# Reading a nanobody's interface with PilZ, one mutant at a time

The starting design is a 118-residue nanobody modelled against the type IV pilus assembly protein PilZ from Bacillota.

Target sequence: MHVPEGDYEGNYKTHVDEIGKTRLSVYAPHYQGMIIPLQEGTLVEVTFWDDVASYSFMSSVLQRVATPIPMFVLKMPDSIRRVQRRNYVRVSASFPITYQVVEREGLGDLLKGNMLDLSGGGMRFQAKVKLDKGSILYANLELPCGIIGTPGRVCRVEPIEDTKYFSVSVDFYQISERDRDRIIRCVFDIQRDLRKKGLI

Starting nanobody: QVQLVEYGGGSVQAGGYLRLSCVASGSTLPIIFMGWYRQAPGKERELVASIFFKVIINYADSVKGRFTISRDNAKNTVYLQMNSLKPEDTAVYYCAAEALDDPDRQYWGQGTQVTVSS

Here is the predicted structure of the unmutated complex.
């Protein structure tokens, strides 16, 4: 839990007690052996993790509870921000892709590109068009395991030296775990073939 | 800022039907992802069904063939048709959405209770 301003600005570790429809309760955090006295209306940022990602949300203290155990009642957030933290094996790969950039009116024109590498978390591909970082696209990957369609987010765009092409790094966005597992299996198969050839 | 409101929860006997809806408001950019999640007491929240625009629909294995997700783009509304309901479908059902301008931010509704009695 992060308190962004005021006399008790800082980061505090706590534990969720109960989650309701409009509110949740957390144990009152300690600092140097003392419970921090957050007032009603105090803004807080709560961060938590699982094996896959970190998550954060903004909330406010609705109520302080002294008994039977000191707790803060927080407003249930209406949105949560997540950041992928899982590492995936990545392999060089050269397969065709087709993609469409998401625009205000919907999916844009169908474009062609060439994959440069692949992992369970994303890919890098060669594009003829400079895409914008943060853009969302829908891509069809033509892999040995079959065609996999997935949304992705552009996280990096770099021009390729001595060409008019761009290297576009994409994190998969809202990919199903079934399709992720298919991609991971494909990555291992490619890696195994490269080892057989002595290329890695 | 996106606000989500769920409708259609309630109590039904096993084998019954419910239709949930979720209305998204407050966004000037396309809602690119909409989904339904559920959380039973003592369990983690799990994805039930999701839709990316009109092109990708996913279902949890436990509901495939029984539940259908659909979307009305003109109304920014997502639906979950729940057929052949089982007691193990009892949970709070949450709507979630992500907008084009900030896809890392997932918005949530407050949830609607679905109870399936045997």
């Amino acid at each position: 839990m992060h308190v962004p301003e005021g006399d008790y600005e800082g980061n505090y570790k706590t534990h969720v007690d109960e989650i309701g429809k409009t509110r949740l309760s957390v144990y009152a955090p300690h600092y140097q052996g003392m419970i921090i006295p957050l007032q009603e209306g105090t803004l807080v940022e709560v961060t938590f993790w699982d094996d896959v990602a970190s998550y954060s949300f903004m909330s406010s203290v609705l109520q302080r509870v002294a008994t039977p155990i000191p707790m803060f009642v927080l407003k249930m957030p209406d949105s949560i921000r997540r950041v992928q933290r899982r590492n995936y094996v990545r392999v060089s790969a050269s397969f065709p892709i087709t993609y469409q950039v998401v625009e205000r009116e919907g999916l844009g024109d169908l474009l062609k590109g060439n994959m440069l590498d692949l992992s369970g978390g994303g890919m890098r591909f060669q594009a003829k068009v400079k895409l914008d970082k943060g853009s969302i696209l829908y891509a069809n990957l033509e892999l040995p395991c079959g065609i996999i369609g997935t949304p992705g987010r552009v996280c990096r765009v770099e021009p390729i030296e001595d060409t008019k092409y761009f290297s576009v790094s994409v994190d998969f966005y809202q990919i199903s775990e079934r399709d992720r597992d298919r991609i991971i299996r494909c990555v291992f198969d490619i890696q195994r073939d490269l080892r057989k050839k002595g290329l890695i | 800022q996106v606000q989500l409101v769920e409708y259609g929860g309630g109590s039904v006997q096993a084998g019954g039907y419910l239709r949930l809806s979720c209305v998204a408001s407050g966004s000037t950019l396309p809602i690119i992802f909409m989904g339904w999640y559920r959380q039973a007491p003592g369990k983690e929240r799990e994805l039930v069904a999701s839709i990316f625009f009109k092109v990708i629909i996913n279902y949890a294995d436990s509901v495939k063939g029984r539940f259908t997700i659909s979307r009305d783009n003109a109304k920014n509304t997502v639906y979950l048709q729940m057929n052949s309901l089982k007691p193990e479908d009892t949970a709070v059902y949450y709507c979630a959405a992500e907008a084009l301008d900030d896809p890392d931010r997932q918005y949530w509704g407050q949830g609607t209770q679905v109870t399936v009695s045997s």

Residues are numbered sequentially along each chain, without an antibody numbering scheme. The nanobody's CDR1 and CDR2 loops lay mostly nonpolar side chains over target residues including Val102, Ile136, Tyr138, Pro151 and Tyr173. CDR3 shares that patch and, with the adjoining framework, also runs along the target from Asp78 to Arg82.

Every structure and effect here comes from comparing computer-predicted complexes, and none is measured. Each mutant is made from, and judged against, the best design so far, called the parent sequence.

## 1. What does P30T do in CDR1?

The nanobody's Pro30 rests against the target's Arg104. This replacement trades its rigid ring for a small polar side chain.

Result: A predicted gain, and P30T enters the parent sequence. Thr30 touches the same arginine. Elsewhere, nanobody Asn58 reaches target Ser176, while nanobody Val55 leaves target Leu107. These contacts offer no clear explanation, though removing proline may let the loop settle more comfortably.

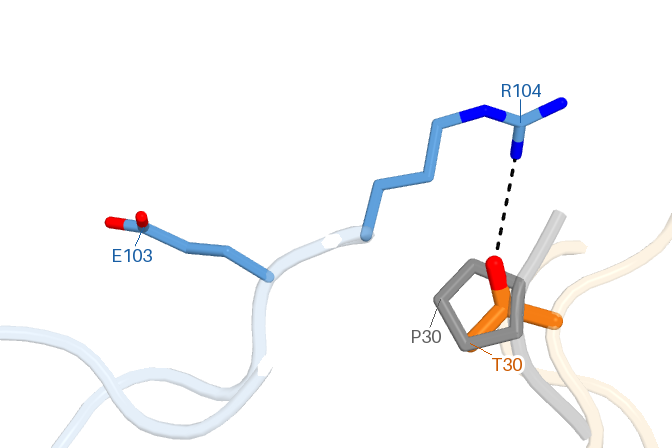
P30T beside target Glu103 and Arg104, with the old side chain in gray, the new one in orange and target residues in blue. Only one of the repeated predictions is pictured each time, with dashes for its possible hydrogen bonds; the text follows the consensus of the predictions, so the two can differ.

## 2. How does I32T+Y107F fare?

Ile32 in CDR1 lies against target Ile136 and Tyr173, and Tyr107 in CDR3 against target Ser79. The first position gains a hydroxyl and the second loses one.

Result: Computed binding goes down sharply, and the mutant has no reliable predicted placement. A smaller, polar threonine may suit the nonpolar patch poorly, but either replacement could be responsible.

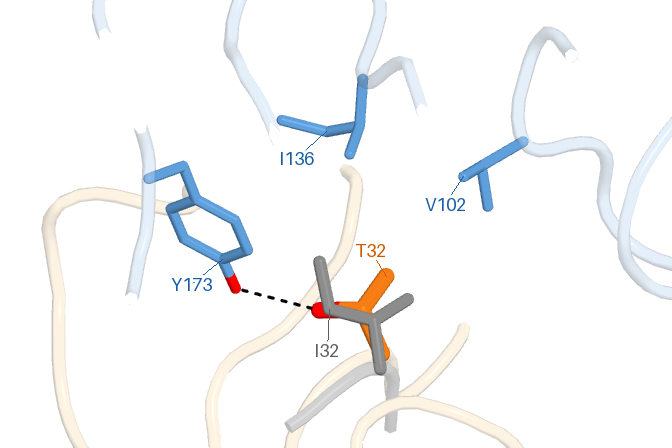
I32T with target Val102, Ile136 and Tyr173.

## 3. What follows from D102V?

Asp102 in CDR3 forms a salt bridge with target Arg81. Valine is uncharged and branches close to the backbone.

Result: The replacement is predicted to weaken binding, so the parent stays. The new valine finds no lasting partner, and nanobody Asp104 switches its salt bridge from target Arg153 to Arg81. That rearrangement, or valine's fit in the loop, may account for the cost.

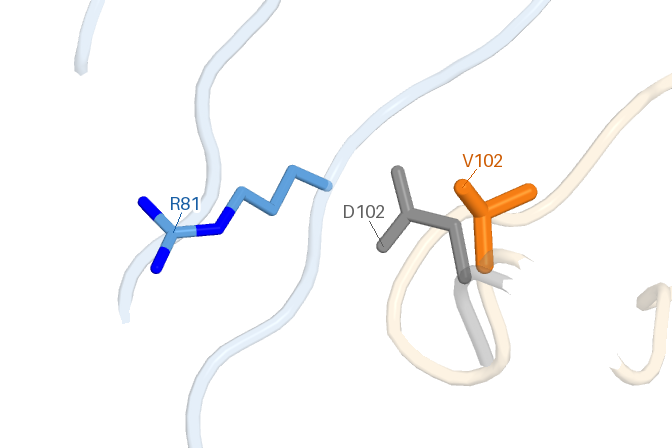
D102V near target Arg81.

## 4. What happens with F33Y+L100P?

Phe33 in CDR1 meets target Tyr173 and Gln174. Leu100 in CDR3 covers target Val102, Glu103 and Ile136.

Result: Predicted affinity is much lower, with no dependable binding arrangement to inspect. Proline could distort CDR3, or tyrosine's hydroxyl could crowd the interface; this pair cannot tell us which.

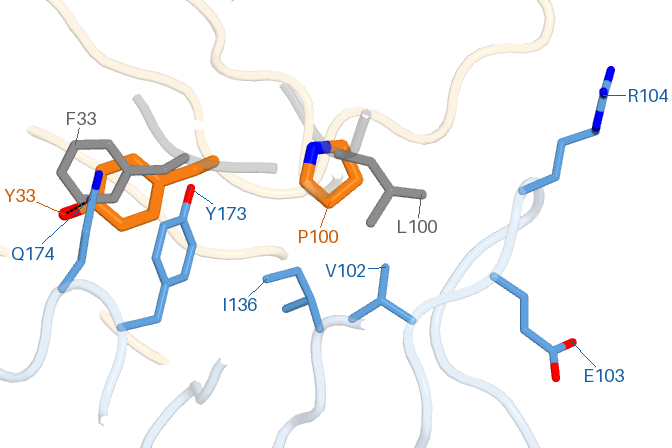
F33Y+L100P with target Val102, Glu103, Arg104, Ile136, Tyr173 and Gln174.

## 5. Where does F52L+R105Y lead?

Phe52 in CDR2 spans target Val102, Ile136, Pro151 and Tyr173. Arg105 in CDR3 leans on target Ser79 and hydrogen-bonds to it.

Result: A predicted loss, and the pair is dropped. Leu52 retains only Pro151, while Tyr105 lies against target Arg81. Nanobody Phe33, Val55 and Ile56 also shed contacts. Leucine probably covers this nonpolar surface less fully than a ring, although Tyr105 may contribute.

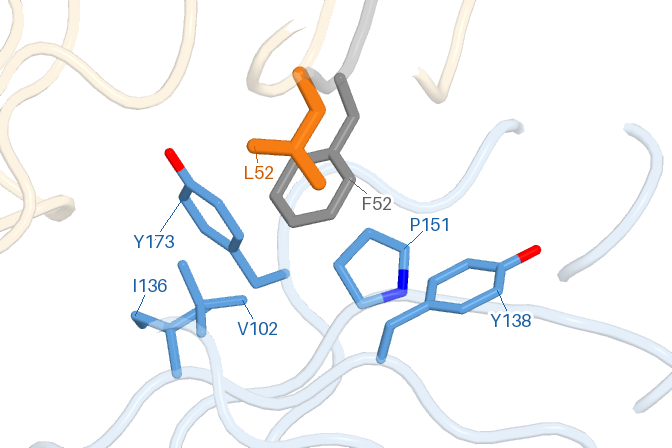
F52L among target Val102, Ile136, Tyr138, Pro151 and Tyr173.

## 6. What is the effect of F53I+E98T?

Phe53 in CDR2 sits on target Val102 and Gly106. Glu98 in CDR3 hydrogen-bonds to target Tyr173 and Gln174.

Result: Computed binding is essentially unchanged, and the parent is kept. Ile53 contacts target Val102 and Leu107, while the shorter Thr98 only grazes its partners. Nanobody Pro103 gains a backbone hydrogen bond to Tyr173. Both positions may be tolerant, or the effects may cancel.

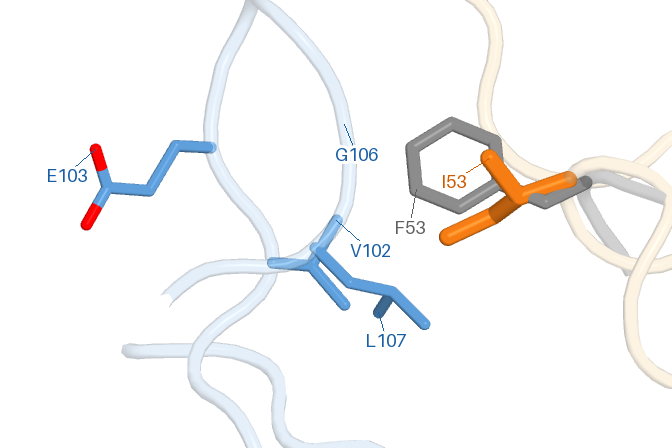
F53I with target Val102, Glu103, Gly106 and Leu107.

## 7. What does T28D+R105T change?

Thr28 in CDR1 just brushes target Arg104, and Arg105 in CDR3 hydrogen-bonds to target Ser79. Both replacements make the nanobody more negative.

Result: Predicted affinity holds about level, so neither is adopted. Asp28 stays marginal, and Thr105 hydrogen-bonds to target Arg81. New salt bridges join nanobody Asp101 to target Arg104, and nanobody Asp104 to target Arg81. Such pairs may add little when water competes for the charges.

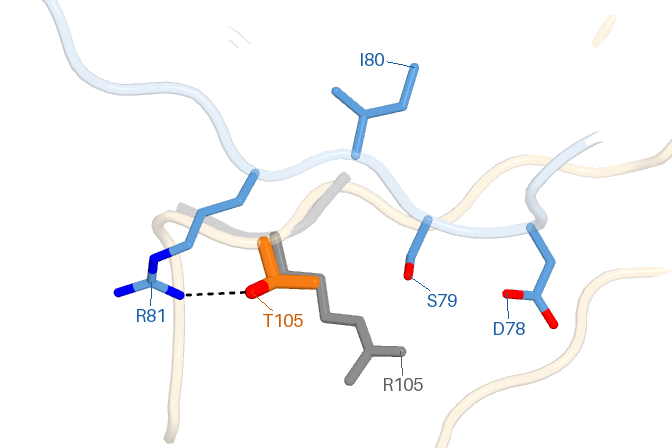
R105T beside target Asp78, Ser79, Ile80 and Arg81.

## 8. How does I32L play out?

Ile32 in CDR1 contacts target Ile136 and Tyr173. Leucine is equally large and similarly nonpolar, but branches farther from the backbone.

Result: Computed binding goes up, and I32L joins P30T in the parent sequence. Leu32 keeps both partners and also reaches target Val102. On the nanobody, Thr30 now hydrogen-bonds to the backbone of target Arg104, Phe33 gains target Pro151 and Val55 regains target Leu107, though Phe52 gives up Ile136 and Tyr173. Leucine's shape seems to seat CDR1 better.

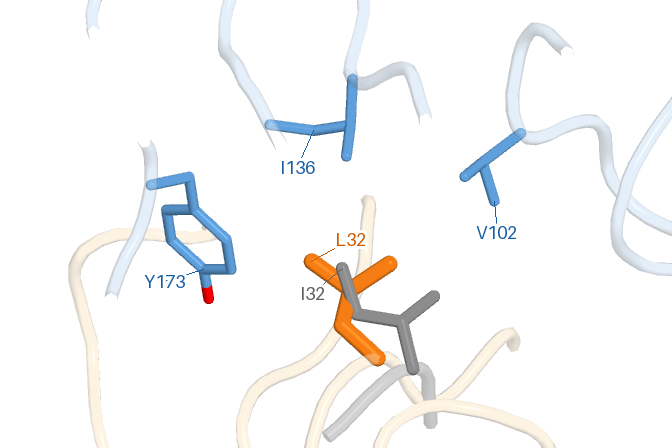
I32L with target Val102, Ile136 and Tyr173.

## 9. What comes of P103Y?

Pro103 in CDR3 nestles against target Ile136 and Tyr173, and its backbone hydrogen-bonds to that tyrosine. The replacement is much bulkier and frees the backbone.

Result: A large predicted loss. Tyr103 still touches both residues, reaches target Arg153 and hydrogen-bonds to the backbone of target Gly134. However, the backbone bond to Tyr173 disappears, as does nanobody Asp102's salt bridge with target Arg81. Proline likely holds a loop shape that the added contacts cannot make up for.

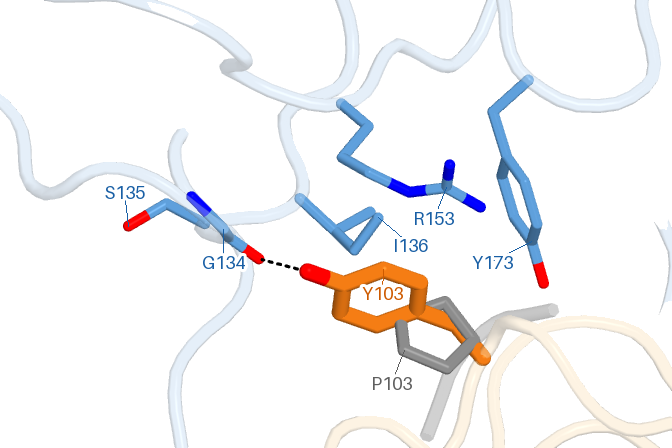
P103Y among target Gly134, Ser135, Ile136, Arg153 and Tyr173.

## 10. What does T28S+F53V do?

Thr28 in CDR1 skims target Arg104, while Phe53 in CDR2 now covers target Val102, Gly106 and Leu107. Both side chains shrink.

Result: Predicted affinity is lower, and the parent stands. Ser28 has no persistent contact, whereas Val53 keeps the same partners. Nanobody Phe33 loses target Pro151, and nanobody Val55 loses target Tyr138. Valine may fill less space than phenylalanine or the isoleucine of mutant 6, but the two replacements cannot be separated.

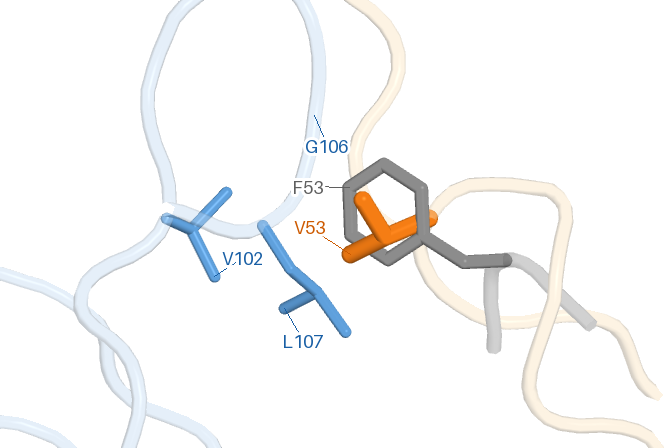
F53V against target Val102, Gly106 and Leu107.

## 11. How does the interface respond to Y107E?

Tyr107 in CDR3 rests on target Ser79. Glutamate exchanges its ring for a negative charge.

Result: Computed binding hardly moves, and the tyrosine stays. Glu107 sits near the target's Asp78, which is also negative, with no evident penalty. This position seems to matter little, which hints that I32T was the costlier half of mutant 2.

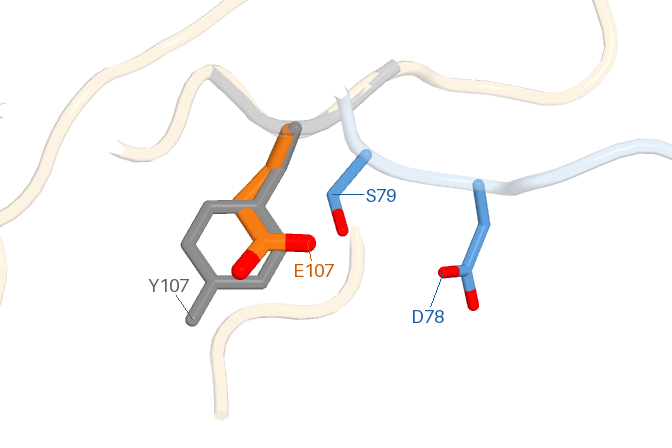
Y107E near target Asp78 and Ser79.

## 12. What happens with F33L?

Phe33 in CDR1 now contacts target Pro151, Tyr173 and Gln174. Leucine remains nonpolar but lacks the flat ring.

Result: The replacement is predicted to weaken binding greatly. Leu33 keeps only Gln174. Nanobody Phe52 and Glu98 pick up contacts with target Tyr173, apparently without compensating. The ring's broad surface is probably needed to reach the proline and tyrosine together.

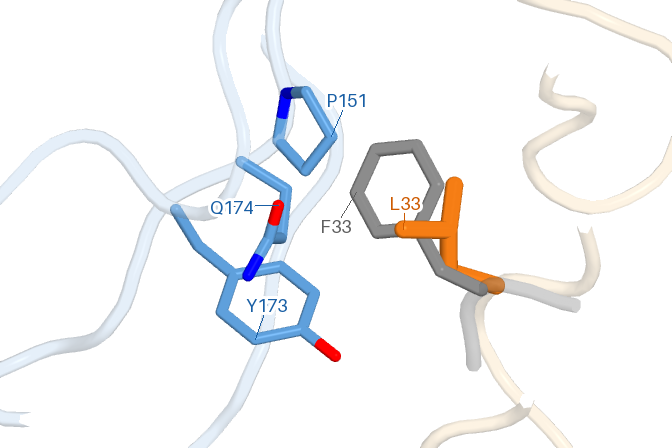
F33L with target Pro151, Tyr173 and Gln174.

## 13. How does D102N+Q106R fare?

In CDR3, Asp102 pairs with target Arg81, and Gln106 makes a backbone-to-backbone hydrogen bond with target Ile80. Together the replacements make the loop more positive.

Result: Predicted affinity is higher, and both enter the parent sequence. Asn102 has no regular partner, and Arg106 only brushes target Gln174. Nanobody Asp104 and Arg105 also let go of target Arg82 and Ser79, respectively. These lost contacts do not explain the gain, and neither replacement can be credited alone. The Arg81 salt bridge appears dispensable here, so its loss may not be the whole story behind D102V.

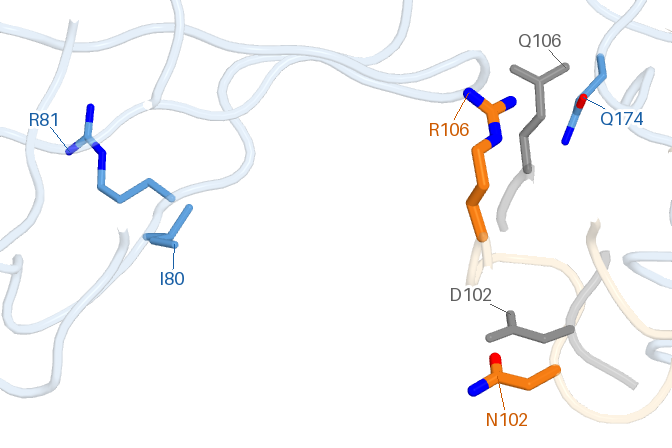
D102N+Q106R with target Ile80, Arg81 and Gln174.

## 14. What does F33L do in this parent?

With CDR3 altered, Phe33 in CDR1 still meets target Pro151, Tyr173 and Gln174.

Result: Computed binding goes down, though less steeply than in mutant 12, and phenylalanine remains. Leu33 again holds only Gln174, and nanobody Phe52 loses target Tyr138. Seeing a loss in both parents supports the case for the ring.

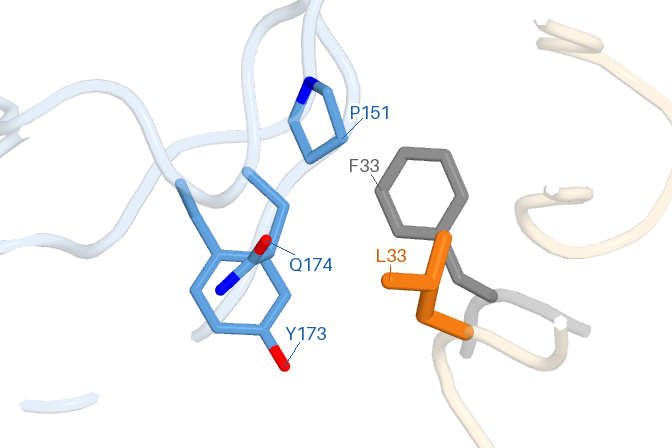
F33L beside target Pro151, Tyr173 and Gln174.

## 15. What is the effect of I56S?

Ile56 in CDR2 lies across target Tyr138, Thr150 and Pro151. Serine is smaller and polar.

Result: Predicted affinity falls steeply, leaving the parent in place. Ser56 touches only Tyr138. A new hydrogen bond from nanobody Val55's backbone to that tyrosine does not offset the loss, probably because serine leaves nonpolar surface uncovered.

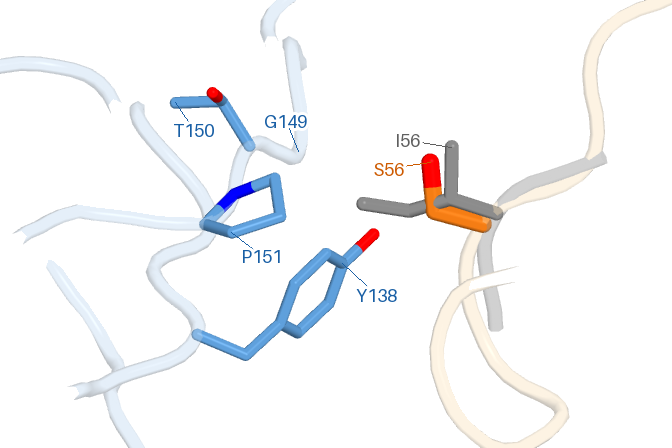
I56S with target Tyr138, Gly149, Thr150 and Pro151.

## What this target wants from a binder

The best design is mutant 13, carrying P30T+I32L+D102N+Q106R. It shows a large predicted gain over the start, with a confidently modelled interface.

Final nanobody: QVQLVEYGGGSVQAGGYLRLSCVASGSTLTILFMGWYRQAPGKERELVASIFFKVIINYADSVKGRFTISRDNAKNTVYLQMNSLKPEDTAVYYCAAEALDNPDRRYWGQGTQVTVSS

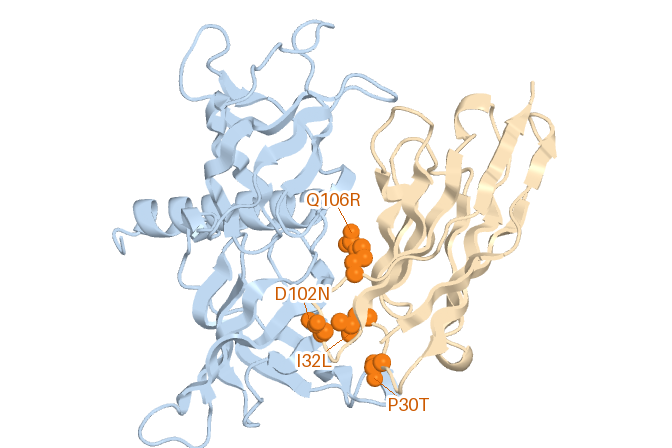
The whole final complex, with the target in pale blue, the nanobody in pale orange and side chains that differ from the start as orange spheres.

The predictions favor close nonpolar coverage of the target's Val102, Ile136, Tyr138, Pro151 and Tyr173. On the nanobody, the clearest preferences are leucine at 32, phenylalanine at 33, isoleucine's nonpolar bulk at 56 and proline at 103. Threonine is favored over proline at 30, beside target Arg104. Phe52, Leu100 and a sizeable nonpolar residue at 53 also look worth keeping, although that evidence comes from paired replacements.

Polar contacts seem more negotiable. The final nanobody keeps Glu98 bonded to target Gln174 and Asp104 paired with target Arg153, but shows no steady contact with the target's Asp78 to Arg82 stretch. It carries Asn102 and Arg106, favored as a pair, whereas valine at 102 is disfavored.

Above all, the predictions argue against shrinking the central nonpolar side chains, making them polar, or trading the loop's Pro103 for bulk. Extra salt bridges and hydrogen bonds do not, by themselves, signal a better design.